The target is a DUF2795 domain-containing protein.

Target sequence: MSWCKVSSLSASVAKAFEGFPYPATKRRVLSRTRRIVVEGWKVGHFLKHALAKERYFGLREIMETLRVGLKGGGNGFSTGSPS

Starting antibody Fv: VH: DVQLQESGPSLVKPSQTLSLTCSVTGDSDTFNVWSWIRKFPGNRLEYMGFVRYDGSAEYNPSLKSRISITRDTSKNQYYLDLNSVTTEDTATYYCANALGEYWGQGTLVTVSA VL: DIVLTQSPATLSVTPGNSVSLSCRASQSIDNELHWYQQKSHESPRLLIKYASTLMSGIPSRFSGSGSGTDFTLSINSVETEDFGMYFCQQDEDFPYTFGGGTKLEIK

In silico complex, binder last:
């Protein structure tokens, strides 16, 4: 099954985070999704690779990470600003 | 259908930098986090690290500051740089997506004087 | 680092017989244990994810079991195409690690 079914994944993740307290550490985010499986893959398996930050302040931030990390080959990556 | 191919030198001298490229082709329905793994003589596998869609990376502490994994999204290419190599870095190097679904064919890199 | 210990190192079997390969983790990894096959001159192939979930296209004679620290890969009625190396891999905690492998060879 291809990864192009982002809407099914998004709904499962959104439901899993109902009532979830923010801000939260990456570890607590991963723990919440530990048992969620979509199309044979664990959601937490995706998140452990995709989440770069150590703290998250809302569901939207987590969902954006999934959306960008699940679409290969596209421009889901912005160039970093020069320092 | 996703295909990965490693390319780069097969022979590198000690103290030099080992640089490899992973080129990804085919349909784009895959997880966009990419890994490098190496297999030493004697069948020992080592997970070297991975790079995310945003260019951030995680590296095996055993490789510390010697390793850099980067990407060029416009070319759909992913790069491994390993600095200051020794003969103990002789291995077959593989790229794979982080979930292990797709692997390149591997490229043998020999480090010798 | 989480150490995965595979046993035996070499397993000789006559085709048609069944075998079990062991992987033991130095600490609990829940079910984050994956099995790979690697034949000579080939790349690793993911056989089983999450200890017991068979990947699409893998023959049903392969199965996996276990959780926590003790894991088993079973091959029911080994076929000649099954000979090669088998590795377990954990991705519960970074750095991800592999076991030392079991060589499955013809008896």
């Amino acid at each position: 099954m291809s990864w192009c079914k982002v809407s099914s994944l998004s709904a499962s993740v959104a439901k899993a985070f109902e009532g979830f307290p923010y801000p939260a550490t990456k570890r607590r985010v991963l723990s919440r999704t530990r048992r969620i499986v979509v199309e044979g893959w664990k959601v937490g398996h995706f998140l452990k690779h995709a989440l770069a930050k150590e703290r998250y302040f809302g569901l939207r931030e987590i969902m954006e990470t999934l959306r960008v990390g699940l679409k290969g080959g596209g421009n889901g990556f912005s160039t970093g600003s020069p320092s | 259908d996703v295909q990965l191919q490693e390319s780069g030198p097969s022979l590198v001298k000690p103290s030099q930098t080992l640089s490899l490229t992973c080129s990804v082709t085919g349909d784009s329905d895959t997880f966009n986090v990419w890994s490098w793994i190496r297999k030493f003589p004697g069948n020992r596998l080592e997970y070297m690290g991975f790079v995310r869609y945003d260019g951030s990376a995680e590296y095996n502490p055993s490789l510390k500051s010697r390793i850099s994994i980067t990407r060029d999204t416009s070319k759909n290419q992913y790069y491994l740089d390993l600095n200051s190599v020794t003969t103990e870095d002789t291995a077959t190097y593989y790229c794979a997506n982080a979930l292990g679904e797709y692997w390149g064919q591997g490229t043998l890199v020999t480090v010798s004087a | 680092d989480i150490v995965l210990t595979q046993s035996p190192a070499t397993l000789s079997v006559t085709p048609g017989n069944s075998v079990s390969l062991s992987c033991r983790a130095s600490q609990s990894i829940d079910n984050e244990l994956h099995w790979y096959q690697q034949k000579s001159h080939e790349s690793p192939r993911l056989l089983i994810k999450y200890a017991s979930t068979l990947m699409s296209g893998i023959p049903s004679r392969f199965s996996g079991s276990g959780s926590g620290t003790d894991f088993t890969l079973s091959i029911n009625s080994v076929e000649t195409e099954d000979f090669g190396m088998y590795f377990c891999q954990q991705d519960e905690d970074f750095p991800y690690t592999f076991g030392g492998g079991t060589k499955l060879e013809i008896k």

All structures and effects described here come from computation, and none has been measured in an assay.

The first step changes heavy asparagine 32 to threonine, leucine 99 to phenylalanine and glutamate 101 to asparagine, and light aspartate 91 to leucine. (Numbering is sequential along each chain; residues not marked heavy or light are the target's.) Heavy Asn32 touches Gly69 and Gly72, heavy Leu99 and Glu101 meet Trp41, and light Asp91 hydrogen-bonds to His45. The variant is a better predicted binder and becomes the template. The pose shifts: heavy Thr32 loses steady contact, heavy Phe99 also reaches Trp3, and light Leu91 rests against His45. Shedding charge near aromatic rings may help, though no substitution is isolated.

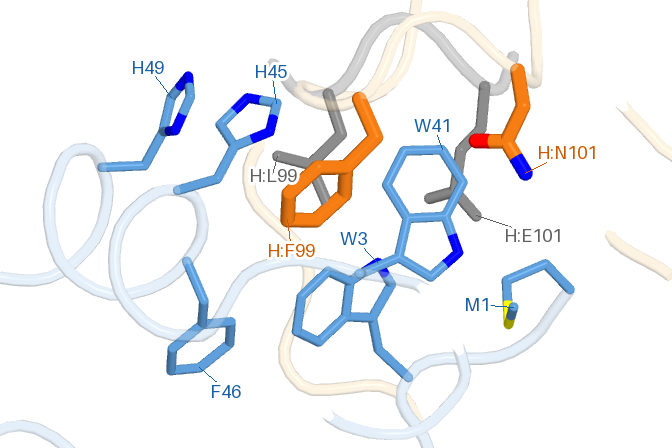
Heavy leucine 99 to phenylalanine and glutamate 101 to asparagine near Trp41, His45 and Phe46, with old side chains gray, new ones orange and target residues blue. Only one of the repeated predictions is pictured each time, with dashes for its possible hydrogen bonds; only those that persist from model to model count as bonds in the text.

Next come heavy arginine 52 to glutamine and light tyrosine 50 to tryptophan. The arginine hydrogen-bonds to the backbone of His49 and Leu51, the tyrosine to His45 and the Lys42 backbone. Predicted affinity decreases sharply. No reliable pose emerges, perhaps because glutamine is shorter and tryptophan lacks the hydroxyl.

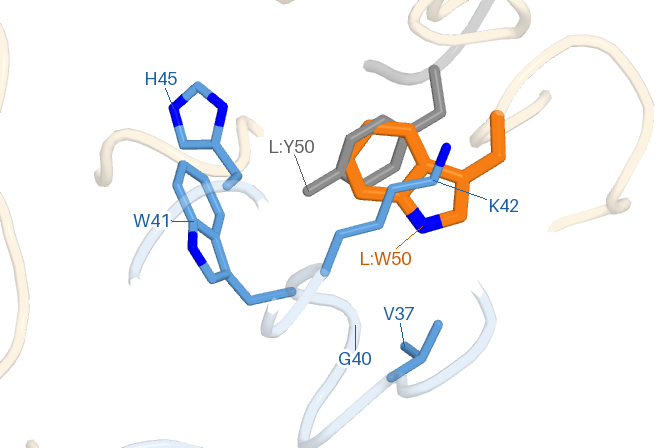
Light tyrosine 50 to tryptophan beside Trp41, Lys42 and His45.

Step three substitutes heavy aspartate 29 to valine and tyrosine 53 to leucine. The former grazes Ser81; the latter lies on Gly69 and Gly73. The pair is predicted to strengthen binding and is carried forward. Heavy Val29 makes no steady contact, but heavy Leu53 settles against Phe46 and Val68. The pose moves again, bringing heavy Val2 and Asp27 onto the glycine-rich loop around Gly73. Both the nonpolar packing and the loop contacts plausibly contribute.

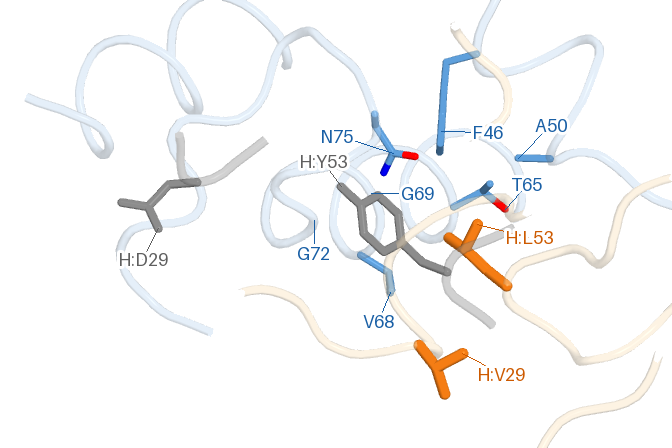
Heavy tyrosine 53 to leucine and aspartate 29 to valine, with Phe46, Val68 and Gly69.

Heavy phenylalanine 31 to tyrosine, aspartate 54 to phenylalanine and phenylalanine 99 to leucine follow. The old residues respectively touch Val68, Lys71 and Gly72, brush Ala52, and cover Trp41, His45 and Phe46. Predicted affinity increases, making this the template. Heavy Tyr31 keeps the same partners and heavy Leu99 has fewer, while heavy Phe54 gains Thr65 and Val68. That new packing against a helix is a likely, though unproven, source of the gain.

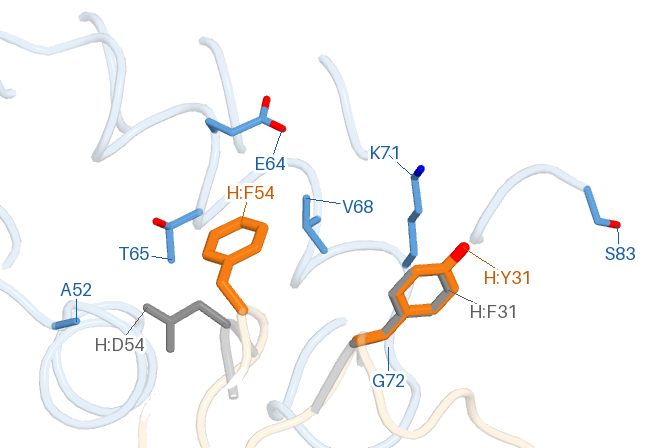
Heavy phenylalanine 31 to tyrosine and aspartate 54 to phenylalanine near Thr65, Val68 and Lys71.

Step five combines heavy arginine 52 to phenylalanine, heavy leucine 53 to tyrosine and light glutamate 32 to serine. The heavy residues span His49, Ala50, Phe46 and Val68, and the glutamate forms a salt bridge with Lys42. The result is a far poorer predicted binder, with no dependable pose. Losing that charge pair or the arginine's backbone hydrogen bond could be responsible.

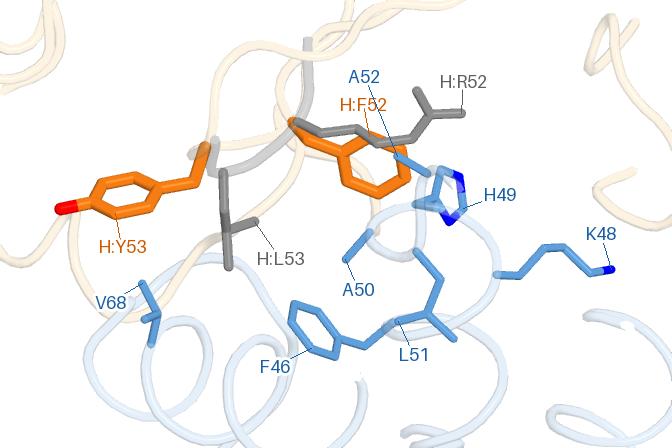
Heavy arginine 52 to phenylalanine and leucine 53 to tyrosine around Phe46, His49 and Ala52.

Step six changes heavy phenylalanine 54 to leucine and leucine 99 to serine, with light lysine 49 to phenylalanine and tyrosine 50 to valine. The first lies on Thr65 and Val68; the others all touch Trp41. This is predicted to impair binding severely. The complex cannot be placed with confidence, possibly because the smaller side chains leave Trp41 poorly covered.

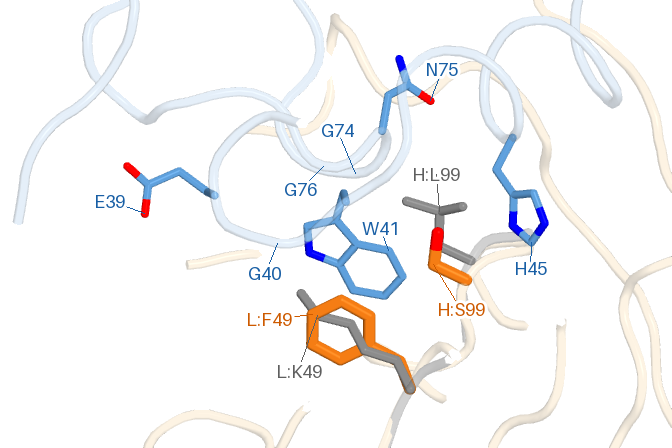
Heavy leucine 99 to serine and light lysine 49 to phenylalanine around Gly40 and Trp41.

Heavy leucine 53 to valine then joins light histidine 34 to lysine, tyrosine 50 to aspartate and tyrosine 96 to aspartate. The leucine meets Phe46 and Val68, the histidine skims Trp41, and the tyrosines lie against the stretch from Trp41 to His49. Predicted affinity decreases greatly. Heavy Val53 keeps its partners and light Lys34 has no steady one. Light Asp50 pairs with Lys42 and light Asp96 hydrogen-bonds to His49, but these polar links apparently cannot replace aromatic packing.

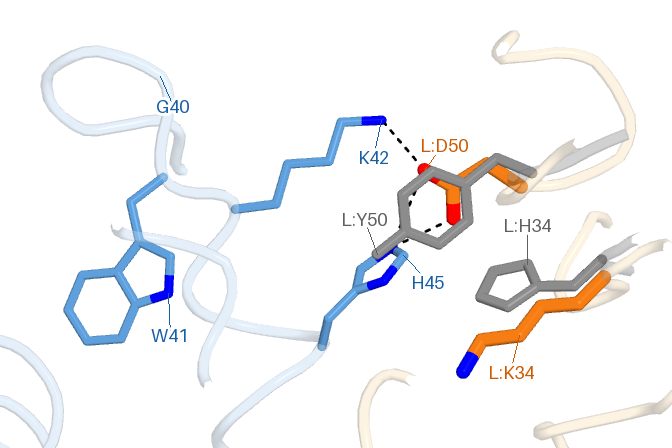
Light tyrosine 50 to aspartate and histidine 34 to lysine near Trp41, Lys42 and His45.

Step eight pairs heavy asparagine 101 to phenylalanine with light lysine 49 to phenylalanine. Both old residues touch Trp41, and the lysine hydrogen-bonds to the Gly40 backbone. The substitutions are predicted to weaken binding markedly, and no trustworthy pose remains. Phenylalanine cannot supply that hydrogen bond, and the added rings may crowd the site.

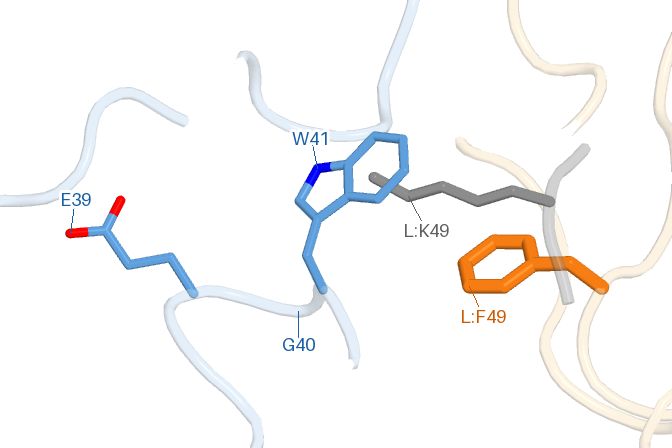
Light lysine 49 to phenylalanine beside Glu39, Gly40 and Trp41.

Heavy tyrosine 31 to phenylalanine and leucine 53 to proline come next, at positions that share contact with Val68. This variant is a poorer predicted binder than the template. Neither new residue reaches Val68, and heavy Pro53 trades Phe46 for Ala50. Proline is the likelier cause, since heavy Phe31 served in earlier templates.

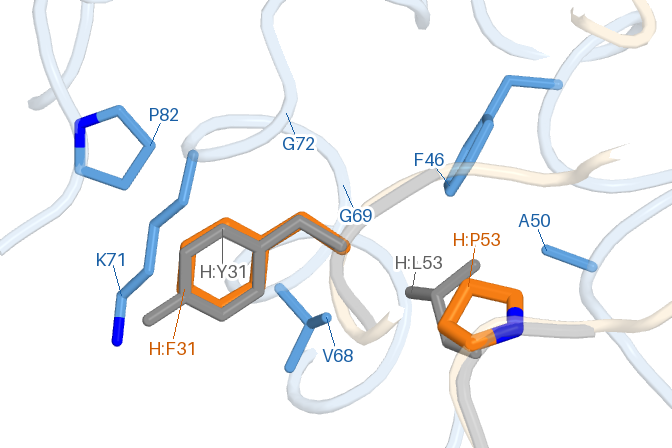
Heavy tyrosine 31 to phenylalanine and leucine 53 to proline near Phe46, Ala50 and Val68.

Step ten takes heavy tyrosine 31 to phenylalanine, heavy leucine 99 to aspartate and light methionine 55 to alanine. The tyrosine lies along Lys71 and Gly72, while the other two contact Trp41. Predicted affinity decreases steeply, leaving the pose uncertain. Placing a charge beside the indole ring while trimming its nonpolar cover is probably costly.

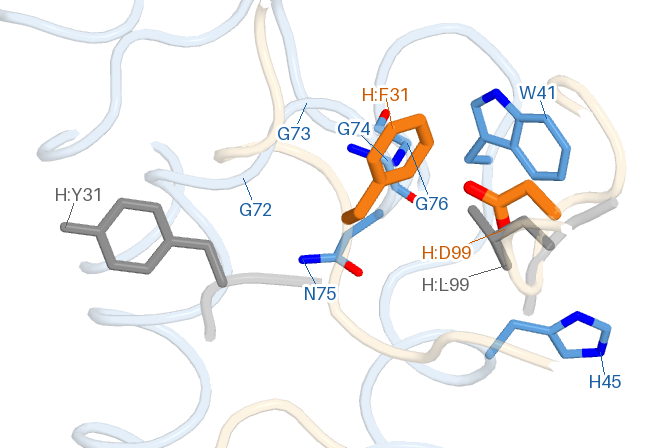
Heavy tyrosine 31 to phenylalanine and leucine 99 to aspartate, with Trp41, Gly72 and Asn75.

In step eleven, the substitutions are heavy threonine 32 to glutamate, phenylalanine 54 to aspartate and leucine 99 to glutamate, plus light asparagine 31 to lysine. The old residues contact Gly74, Val68, Trp41 and Lys42, respectively. A much poorer predicted binder results, without a settled pose. The acids may suit these uncharged surfaces badly, and light Lys31 could repel Lys42.

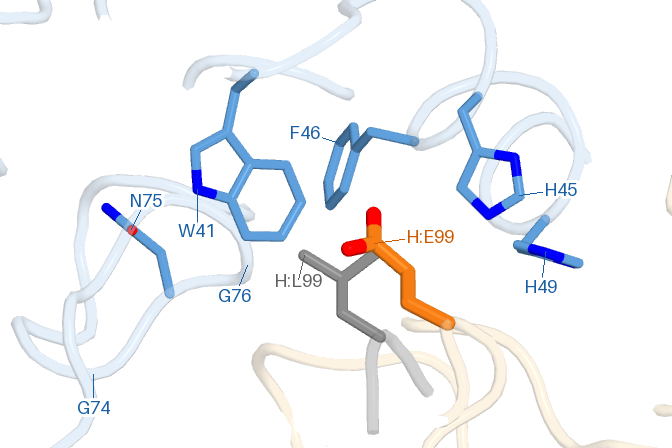
Heavy leucine 99 to glutamate near Trp41, His45 and Asn75.

Heavy asparagine 101 to tryptophan is then tried with light tyrosine 50 to methionine and glutamate 92 to valine. The first two touch Trp41; the glutamate's backbone hydrogen-bonds to Lys48. The set is predicted to impair binding heavily. No convincing pose is found, perhaps because methionine lacks the tyrosine's ring and hydroxyl, or because heavy position 101 has little room.

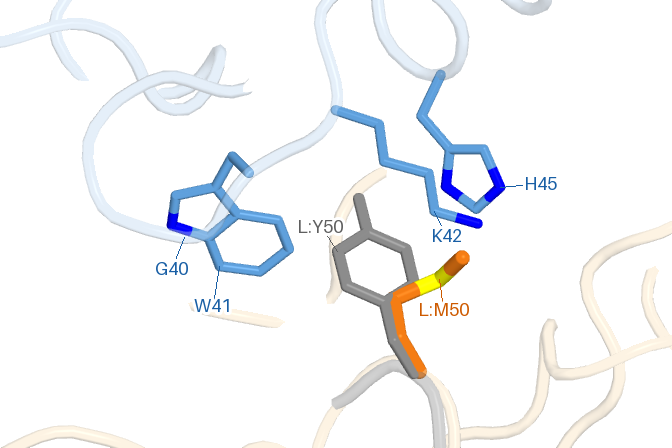
Light tyrosine 50 to methionine facing Trp41, Lys42 and His45.

Step thirteen changes heavy tyrosine 31 to phenylalanine, threonine 32 to proline and phenylalanine 54 to aspartate. The first two hold the loop around Gly74 and Asn75, and the third rests on Thr65 and Val68. Predicted affinity decreases substantially. The pose shifts, returning heavy Phe31 to Phe46 and His49, as at the start. Heavy Pro32 touches Gly69, heavy Asp54 only grazes Ala52, and heavy Val2 and Asp27 release the loop. Proline, which cannot donate a hydrogen bond, may undo the grip on Gly74.

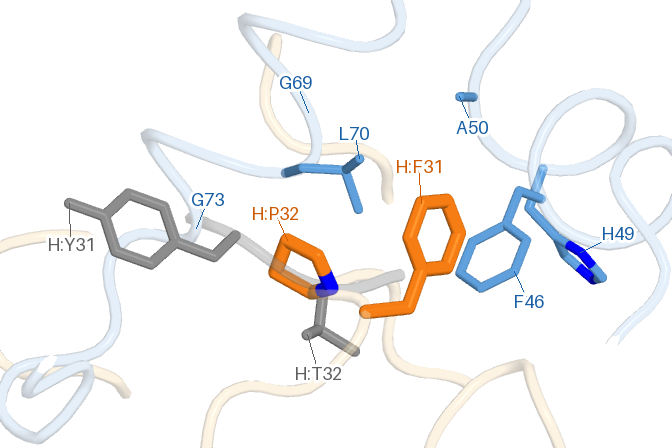
Heavy tyrosine 31 to phenylalanine and threonine 32 to proline near Phe46, His49 and Gly69.

Next are heavy valine 33 to tyrosine, heavy asparagine 97 to threonine and light methionine 55 to leucine. The valine sits against His49 and Ala50, the asparagine hydrogen-bonds to the Gly74 backbone, and the methionine touches Trp41. These are predicted to weaken binding greatly, with no reliable pose. A tyrosine may be too large for the space between helix and loop.

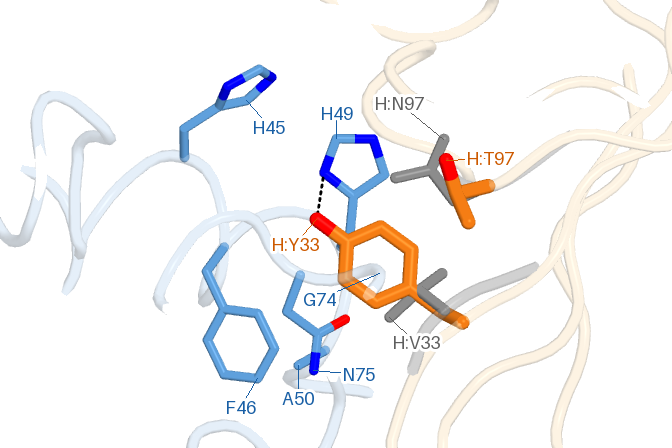
Heavy valine 33 to tyrosine and asparagine 97 to threonine among His49, Ala50 and Gly74.

Step fifteen makes heavy phenylalanine 50 to leucine, heavy phenylalanine 54 to threonine and light glutamate 92 to aspartate. The rings lie on His49 and on Thr65 and Val68, respectively, while the glutamate's backbone bonds to Lys48. The variant is a far poorer predicted binder. Light Asp92 keeps that bond, but heavy Leu50 and Thr54 hardly reach the target, which points to lost aromatic packing.

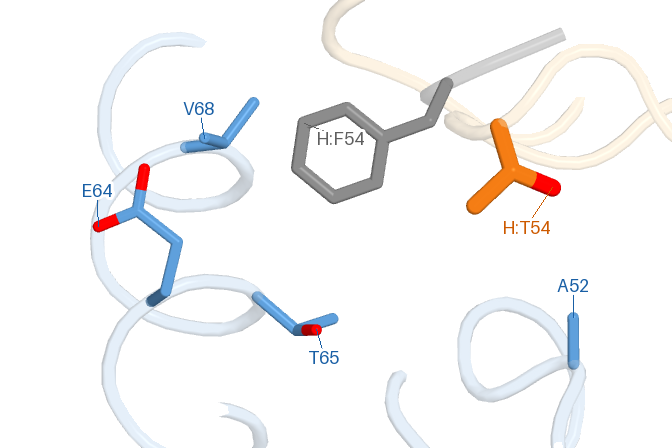
Heavy phenylalanine 54 to threonine near Ala52, Thr65 and Val68.

Heavy threonine 32 to glutamate is now paired with heavy phenylalanine 50 to tyrosine. The threonine hydrogen-bonds to the Gly74 backbone, and the phenylalanine abuts His49. Predicted affinity decreases sharply and the pose is unresolved. A long acid may fit the loop poorly, though the added hydroxyl could also interfere.

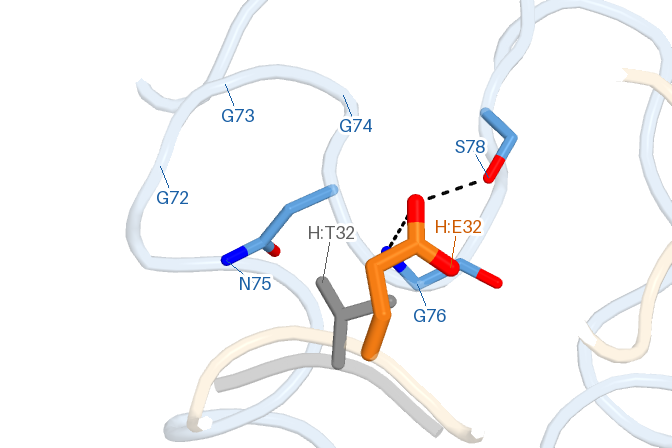
Heavy threonine 32 to glutamate beside Gly73, Gly74 and Asn75.

Step seventeen brings heavy valine 33 to serine and arginine 52 to histidine, with light tyrosine 50 to tryptophan and glutamate 92 to tyrosine. The heavy pair touches His49 and Ala50, the tyrosine His45, and the glutamate Lys48. Together they are predicted to impair binding severely. With no dependable pose, the cause is unclear, although heavy Arg52 and light Tyr50 are again both replaced.

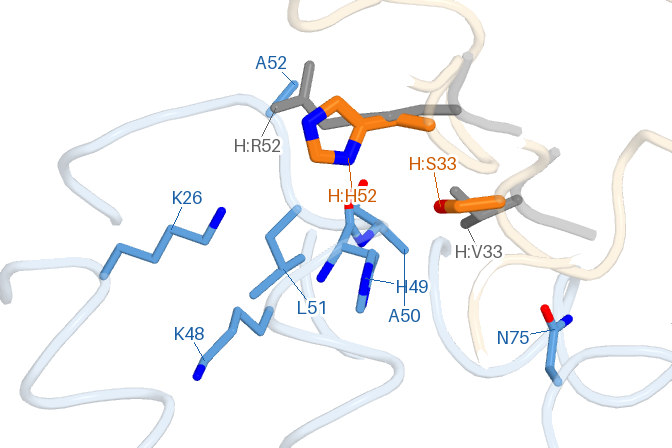
Heavy arginine 52 to histidine and valine 33 to serine around His49, Ala50 and Ala52.

Another step changes heavy phenylalanine 50 to valine, light tyrosine 50 to isoleucine and light tyrosine 96 to asparagine. Between them, these rings cover Trp41, His45 and His49. This is a much poorer predicted binder, lacking a credible pose, probably because the smaller side chains offer less surface to the target's rings.

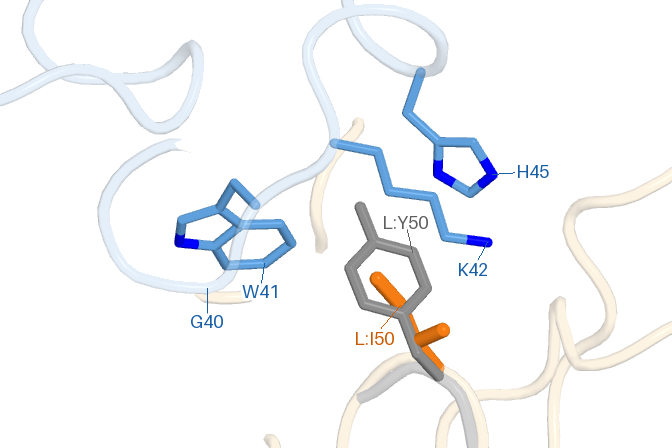
Light tyrosine 50 to isoleucine next to Trp41, Lys42 and His45.

The template from step four is the best design, a far better predicted binder than the start, with a confidently modelled interface. It carries heavy Val29, Tyr31, Thr32, Leu53, Phe54 and Asn101, and light Leu91.

Final sequence: VH: DVQLQESGPSLVKPSQTLSLTCSVTGDSVTYTVWSWIRKFPGNRLEYMGFVRLFGSAEYNPSLKSRISITRDTSKNQYYLDLNSVTTEDTATYYCANALGNYWGQGTLVTVSA VL: DIVLTQSPATLSVTPGNSVSLSCRASQSIDNELHWYQQKSHESPRLLIKYASTLMSGIPSRFSGSGSGTDFTLSINSVETEDFGMYFCQQLEDFPYTFGGGTKLEIK

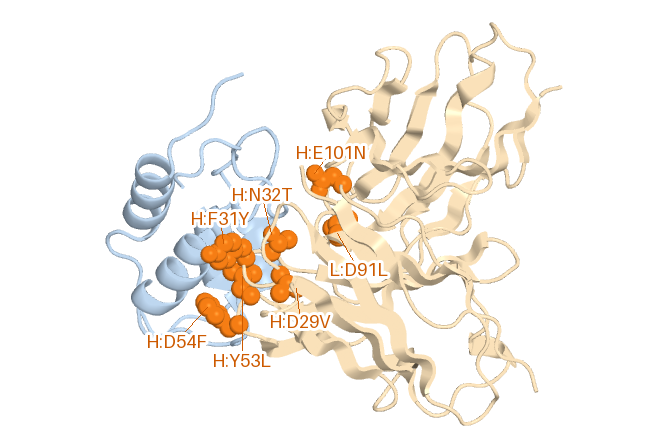
The whole final complex, with the target pale blue, the binder pale orange and side chains that differ from the start as orange spheres.

Because substitutions came in groups, preferences at single positions remain inferences. The predictions favor nonpolar cover for Trp41 from heavy Leu99 and light Met55, with a small neutral residue at heavy 101. They favor aromatic rings against His45 and His49, supplied by light Tyr50, light Tyr96 and heavy Phe50, and hydrophobic side chains at heavy 53 and 54 against Phe46, Thr65 and Val68.

The favored polar contacts are light Glu32 and Asn31 with Lys42, light Lys49 and heavy Arg52 with the target's backbone, and heavy Asp27, Thr32 and Asn97 with the glycine-rich loop. The predictions argue against acids at heavy 32, 54 and 99, proline at heavy 32 or 53, large rings at heavy 33 or 101, and any of the tested replacements for light Tyr50 or heavy Arg52.